Client: The target is a type II toxin-antitoxin system RelE/ParE family toxin from Alphaproteobacteria.

Target sequence: MGYRFSEQALNDADALYQSSLDQFGPRAAERYFAFMLNAAQFAADHPLASPERTGSSIPLRVRYFGAHLLVYQTVEGGIVIQRIFHQNQDWFDLL

Starting nanobody, numbered sequentially: EVQLQASGGGLVQAGGSLRLSCAASGSIIMFLYMAWYRQSPGKERELVAKSFTTGTEYADSVKGRFTISNDAAKNTVDLQMNSLKPEDTAVYYCNAFYLVRRGGRLRQEEVWGQGTQVTVSS

The two are predicted to dock like this:
């Protein structure tokens, strides 16, 4: 099963990468980015392993990685990563 | 600009083998997947094999006969085709979906290679 990012998720990933680069340098940023991509692949391979979140008009699921999380939706053939948030954000309100 | 170059097609007798290779050129962050598709005259293009970072997927018609493999260091994906049959005759296309930075921004793009003809004679 595959995955893709929404446009907003690409923007979120950019912000995360840039923040990691600024705080921890390029090696750490690349490692964390790879960590995020592994979490995305896990969600794509096991799309129903994470519980569905309530309060949305479409079914959304969450996969945590490190201090962050992927918000994704199942689609035919895989998943779409809709957003990437820090776990300390009020991310549920931002959906 | 990212481009895919497919090679290894040709004419082979039934029961024979071919190895297709697809090399990507250009600067990318990583492949989300690389894949081989094929299209016979009068039929829709169909997936043959797809390679993700942590897994592979095959069409039922080629399972056990074809093996997809990738080499991230060389940015290549190969398709080893064994026990070829006349029904495997098709134009084979490699395809990639990848992450790249353009102008400092993260982008997600898809690219197709030119087809390579595989012909399996009886």
């Amino acid at each position: 099963m595959g995955y893709r990012f929404s446009e907003q998720a690409l923007n979120d990933a950019d912000a995360l990468y840039q923040s990691s680069l600024d705080q921890f340098g390029p090696r750490a940023a690349e490692r964390y980015f790879a960590f995020m991509l592994n979490a995305a692949q896990f969600a794509a391979d096991h799309p129903l392993a994470s519980p569905e979140r309530t309060g949305s008009s479409i079914p959304l699921r969450v996969r945590y990685f490190g201090a962050h999380l992927l918000v994704y939706q199942t689609v035919e053939g895989g998943i779409v990563i809709q957003r990437i948030f820090h776990q300390n954000q009020d991310w549920f309100d931002l959906l | 600009e990212v481009q895919l170059q497919a090679s290894g097609g040709g004419l082979v007798q039934a029961g024979g083998s071919l190895r297709l290779s697809c090399a990507a050129s250009g600067s990318i962050i990583m492949f989300l997947y690389m894949a081989w598709y094929r299209q016979s005259p009068g039929k829709e293009r169909e997936l043959v094999a797809k390679s993700f970072t942590t897994g592979t997927e095959y069409a039922d018609s080629v399972k056990g006969r074809f093996t997809i493999s990738n080499d991230a260091a060389k940015n290549t994906v190969d398709l080893q085709m064994n026990s070829l049959k006349p029904e495997d005759t098709a134009v084979y296309y490699c395809n990639a979906f990848y992450l790249v930075r353009r102008g400092g921004r993260l982008r997600q793009e898809e690219v197709w290679g030119q087809g390579t003809q595989v012909t399996v004679s009886s």

Consultant: The structures and binding effects here are all predictions, drawn from modelled interfaces rather than measurements.

Client: What does T54N do? The binder's Thr54, in CDR2, only grazes target Gln41 and Asp45.

Consultant: Predicted affinity is about unchanged. Asn54 rests against target Asn38, so one small polar residue seems able to replace another here. The starting design remains the parent, the best so far.

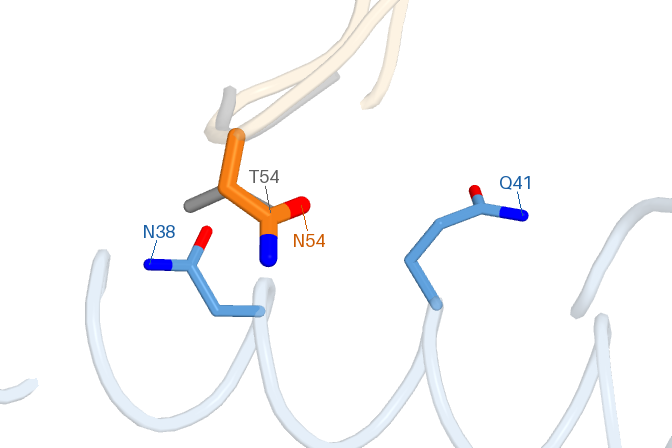
T54N near target Asn38 and Gln41, with the old binder laid onto the new pose, the old side chain gray, the new one orange and target residues blue. Dashes in these pictures mark polar contacts in a single prediction; a bond that most other predictions lack is treated as absent in the text.

Client: And T54K with L99W? Leu99, in CDR3, touches target Phe5, Phe33 and Leu37.

Consultant: Computed binding goes down sharply, and the binder has no reliable placement. Tryptophan may be too large for that hydrophobic patch, but the lysine could also be responsible.

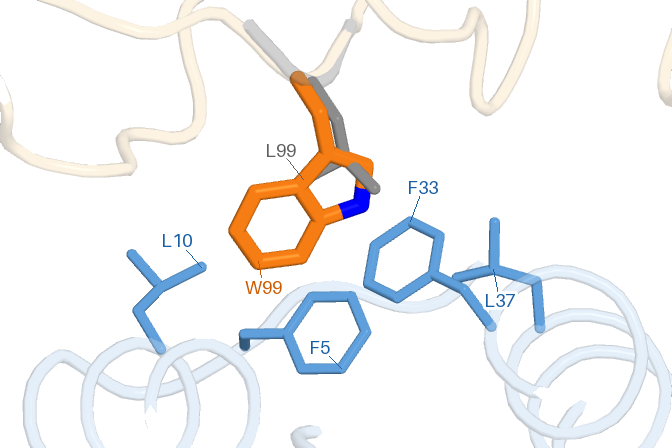
L99W laid onto the earlier design's pose, with target Phe5, Leu10, Phe33 and Leu37.

Client: What about L106Y and Q108Y, both in CDR3? Leu106 touches target Leu10 and Phe33 and makes a backbone hydrogen bond with Asp14. Gln108 meets Arg4, Phe5 and Leu10, and hydrogen-bonds to the Phe5 backbone.

Consultant: This design is a much poorer predicted binder, with no dependable pose. Two rings may crowd the site, and the glutamine's amide is gone.

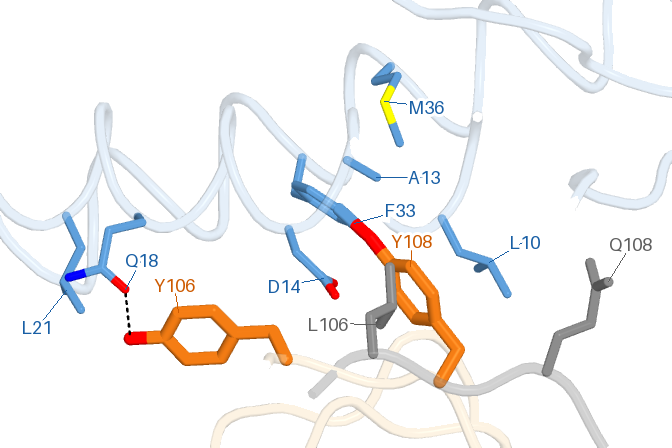
L106Y and Q108Y with target Leu10, Ala13, Asp14, Gln18, Leu21, Phe33 and Met36.

Client: How does F52K fare? Phe52, in CDR2, lies against target Met1 and Gly2.

Consultant: Predicted affinity rises greatly, and this becomes the parent. Lys52 lies along Gln41 and forms a salt bridge with Asp45 on a target helix. Its positive charge probably suits that acidic neighbor as a phenyl ring cannot. Binder Met30 also gains target Phe33 and Ala34, although Leu106 loses its hydrogen bond.

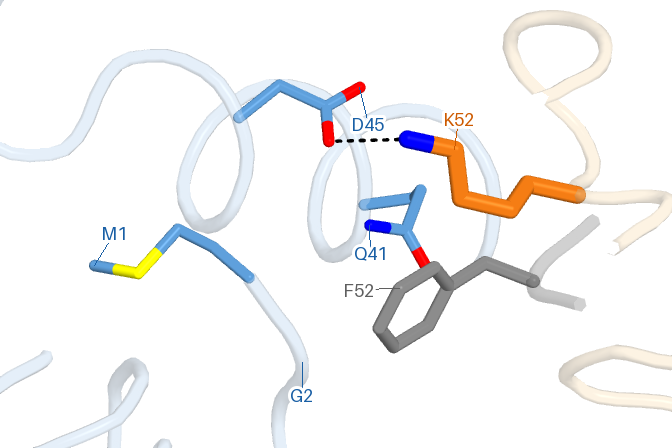
F52K with target Met1, Gly2, Gln41 and Asp45.

Client: What happens with I29R and Y33M in CDR1? Neither old residue keeps a consistent contact in this parent.

Consultant: The design is predicted to bind better, so both mutations carry forward. Arg29 rests on target Tyr17 and pairs with Glu30, while Met33 reaches target Met1. Either the charge pairing or the hydrophobic contact could account for the gain.

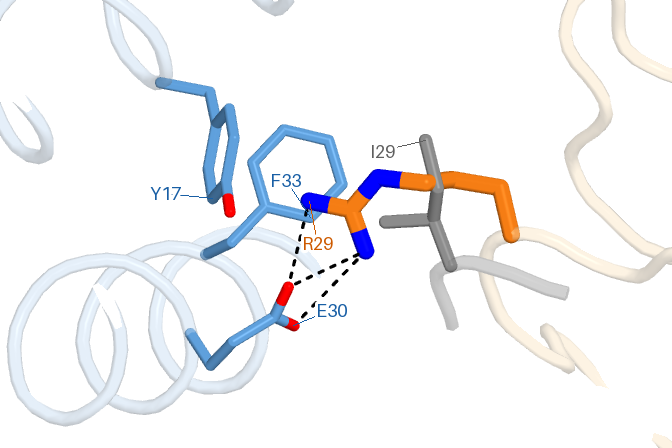
I29R with target Tyr17, Glu30 and Phe33.

Client: Take F97G with R101G, in CDR3. Phe97 touches target Met1, and Arg101 forms a salt bridge with Asp14.

Consultant: Computed binding goes down steeply, and the pose becomes uncertain. Both side chains vanish, and two glycines may also make the loop too flexible.

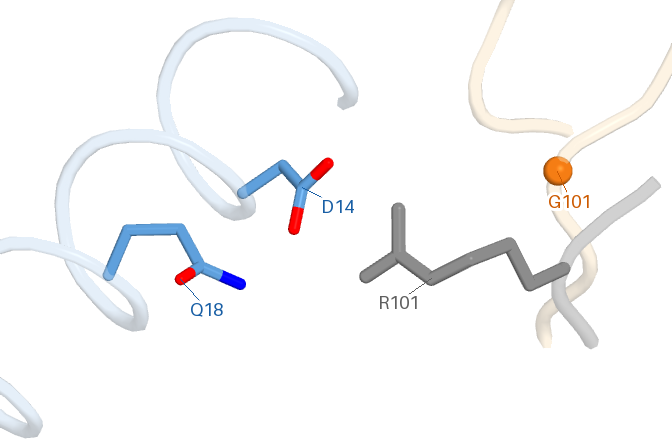
R101G laid onto the earlier design's pose, with target Asp14 and Gln18.

Client: And T54W? Thr54 now sits against target Gln41 and Phe42 and hydrogen-bonds to Asp45.

Consultant: It is predicted to bind far worse, with no convincing placement. Since asparagine was tolerated in the starting design, the likely problem is bulk, perhaps along with losing the hydroxyl that bonds to Asp45.

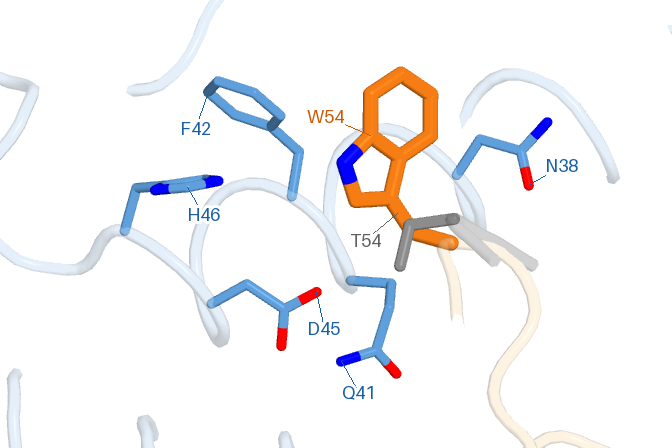
T54W with target Asn38, Gln41, Phe42, Asp45 and His46.

Client: What of K52F with L106M? Lys52 meets target Gln41 and Asp45, and Leu106 touches Leu10.

Consultant: Predicted affinity falls a long way. Met106 spreads across target Leu10, Ala13, Asp14, Tyr17 and Phe33, but Phe52 keeps only Gln41, and Arg29 loses its pairing with Glu30. Undoing the earlier lysine gain probably matters, though methionine may contribute.

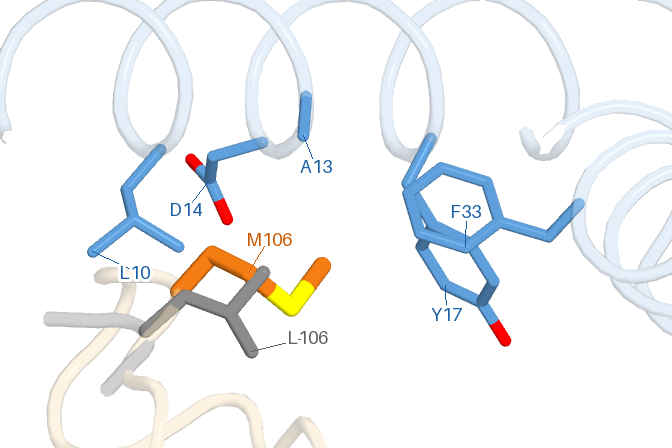
L106M with target Leu10, Ala13, Asp14, Tyr17 and Phe33.

Client: Suppose the only mutation is L99F. Leu99 currently rests on target Phe33.

Consultant: That gives a poorer predicted binder. Phe99 reaches target Phe5, Leu10, Phe33 and Leu37, yet binder Arg29 lets go of Tyr17 and Glu30, and Met30 loses Leu37. The larger ring appears to shift CDR1, so extra local contact comes at a cost elsewhere.

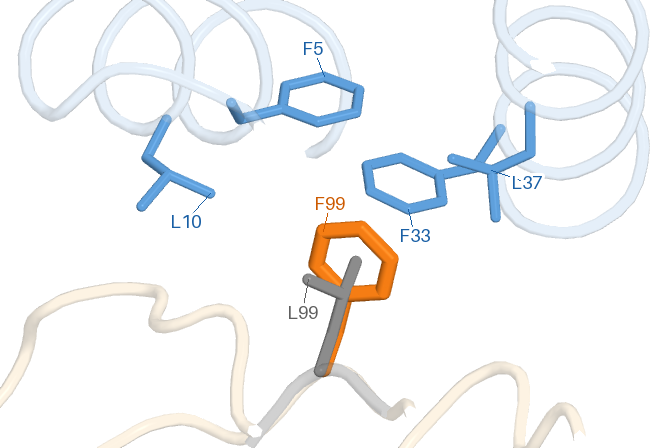
L99F with target Phe5, Leu10, Phe33 and Leu37.

Client: How about F31P with L99E? Phe31, in CDR1, has no lasting contact, and Leu99 still touches target Phe33.

Consultant: Computed binding goes down heavily, and no pose can be trusted. A carboxylate is poorly suited to a hydrophobic patch, and proline may distort CDR1.

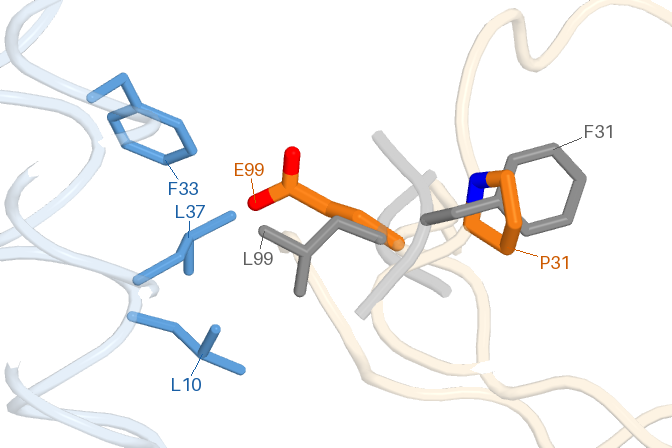
L99E and F31P laid onto the earlier design's pose, with target Leu10, Phe33 and Leu37.

Client: And T53L with L106A? Thr53, in CDR2, lies against target Asn38, and Leu106 against Leu10.

Consultant: The design is predicted to bind much worse and lacks a reliable pose. Alanine may be too short to cover Leu10, or leucine may fit badly beside polar Asn38.

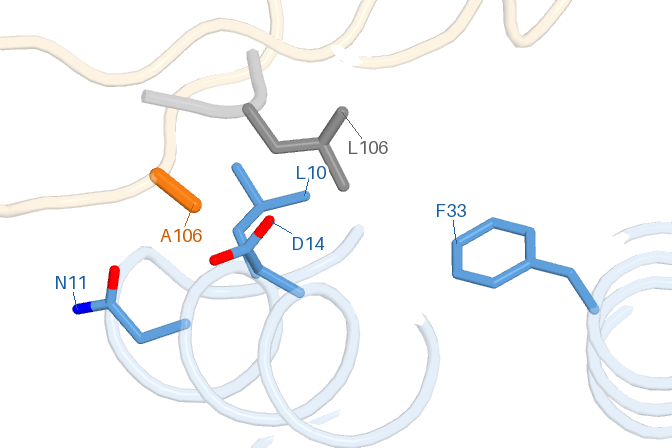
L106A with target Leu10, Asn11, Asp14 and Phe33.

Client: What comes of L32N and K52Y? Leu32, in CDR1, touches target Met1 and Leu37, while Lys52 meets Gln41 and Asp45.

Consultant: Predicted affinity falls sharply, leaving the placement unclear. Tyrosine cannot make the salt bridge, and asparagine puts a polar group between hydrophobic partners. Either could be costly.

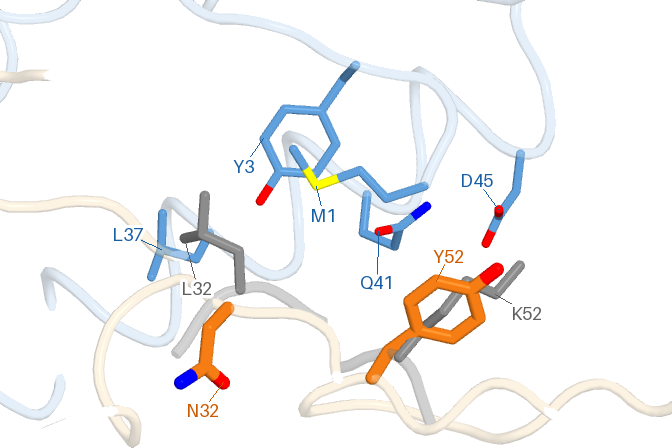
K52Y and L32N laid onto the earlier design's pose, with target Met1, Tyr3, Leu37, Gln41 and Asp45.

Client: Consider R29K with T53S. Arg29 contacts target Tyr17 and Glu30, and Thr53 touches Asn38.

Consultant: Computed binding stays about level, and the parent is kept. Lys29 finds no regular partner, while Ser53 touches Asn38 and hydrogen-bonds to it. The effects may cancel, or Arg29's salt bridge may matter less than it appears to.

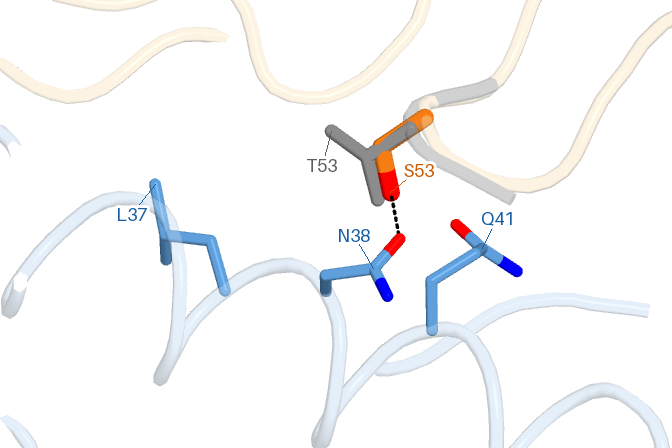
T53S with target Leu37, Asn38 and Gln41.

Client: What about R101A with L106F? Arg101 pairs with target Asp14, and Leu106 touches Leu10.

Consultant: This is a far poorer predicted binder. Ala101 holds no contact. Phe106 leaves Leu10 for target Ala13, Asp14, Tyr17 and Phe33, with a backbone hydrogen bond to Asp14. Binder Arg105 also loses its salt bridge with Glu7. The missing charge pairs or the repositioned side chain at 106 could explain the drop.

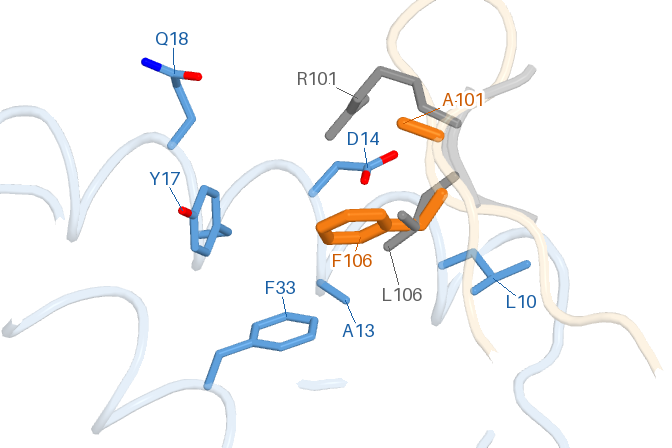
L106F and R101A with target Leu10, Ala13, Asp14, Tyr17, Gln18 and Phe33.

Client: And F31S with R101Y? Phe31 has no consistent partner, and Arg101 pairs with target Asp14.

Consultant: Computed binding goes up, making this the new parent. Tyr101 lies against Asp14 and hydrogen-bonds to it, so a positive charge seems unnecessary there. Binder Arg29 gains target Phe33, and Leu106 gains Asp14. Ser31 makes no steady contact but could affect the loop's shape, so neither mutation alone gets the credit.

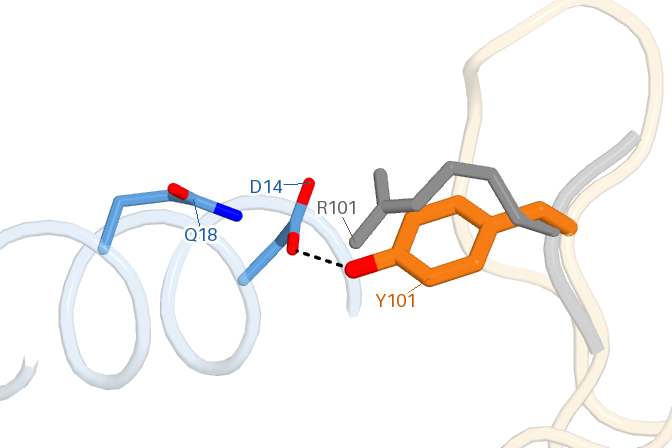
R101Y with target Asp14 and Gln18.

Client: How do T54P and Q108H fare? Thr54 touches target Gln41 and hydrogen-bonds to Asp45. Gln108 touches Met1 and bonds to the backbone of Tyr3 and Phe5.

Consultant: The design is predicted to bind far worse, with no settled pose. Proline removes the hydroxyl and constrains CDR2, while histidine probably cannot copy the way glutamine's amide grips the target strand.

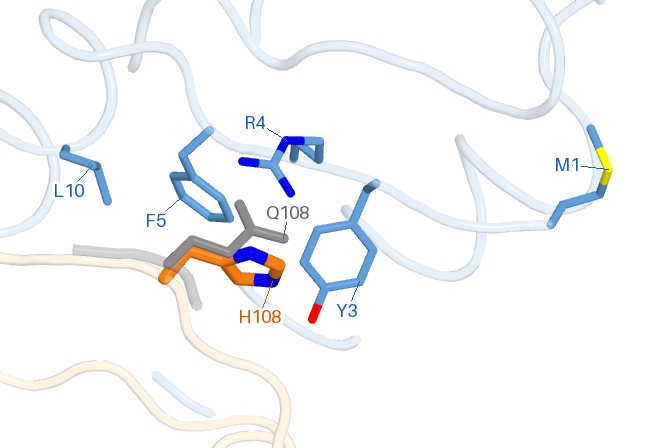
Q108H with target Met1, Tyr3, Arg4, Phe5 and Leu10.

Client: What does L106W do? Leu106 lies against target Leu10 and Asp14.

Consultant: Predicted affinity falls steeply. Trp106 makes a backbone hydrogen bond with Asp14 and rests on target Tyr17 and Phe33, but gives up Leu10. Binder Arg29 loses Tyr17, Glu30 and Phe33, which suggests that the large ring displaces it.

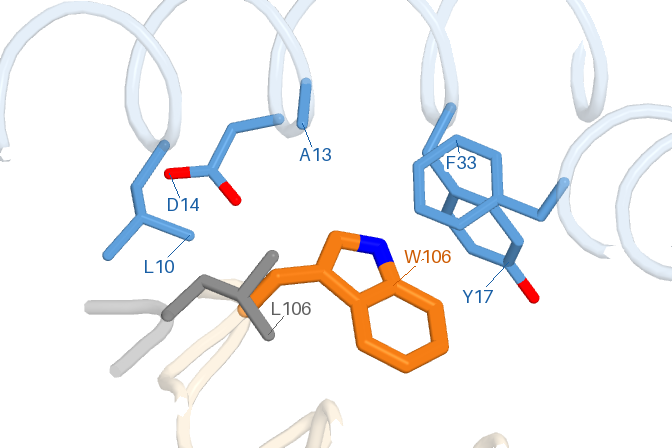
L106W with target Leu10, Ala13, Asp14, Tyr17 and Phe33.

Client: Which design is best overall?

Consultant: The one carrying I29R, F31S, Y33M, F52K and R101Y. It is a far better predicted binder than the start, with a confidently modelled interface.

Final sequence: EVQLQASGGGLVQAGGSLRLSCAASGSIRMSLMMAWYRQSPGKERELVAKSKTTGTEYADSVKGRFTISNDAAKNTVDLQMNSLKPEDTAVYYCNAFYLVYRGGRLRQEEVWGQGTQVTVSS

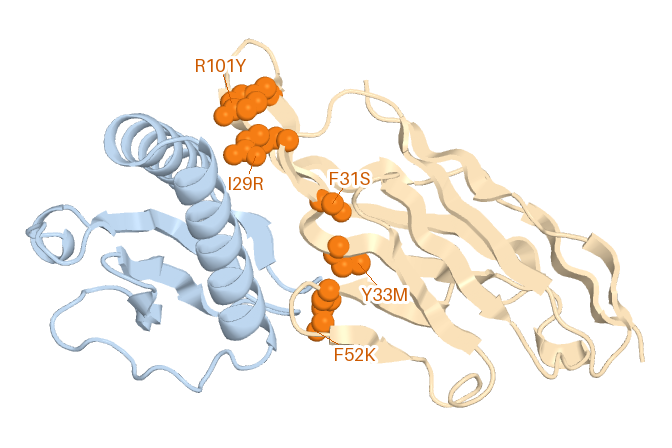
The final complex, with the target pale blue, the binder pale orange and side chains that differ from the start as orange spheres.

Client: So what does this target want from a binder?

Consultant: The predictions most clearly favor lysine at binder position 52, paired with target Asp45. Beside it they favor small polar residues at 53 and 54, facing Asn38, Gln41 and Asp45.

The target's hydrophobic surface suits moderately sized side chains: binder Leu99 and Met30 on Phe33 and Leu37, and Leu106 on Leu10. Binder Leu32, Met33 and Phe97 gather around Met1.

Polar contacts complete the modelled interface. Binder Gln108 bonds to the target strand's backbone, Tyr101 to Asp14, Arg105 pairs with Glu7, and Arg29 with Glu30, although their individual contributions are not isolated.

The predictions argue against tryptophan at 54 or 106, phenylalanine at 99, and giving up the charge at 52. Designs that introduce glycine or proline into the loops also have much lower computed binding, though always with two mutations at once. Above all, a bigger side chain that touches more of the target can still lower predicted affinity, apparently by pushing its neighbors off their partners.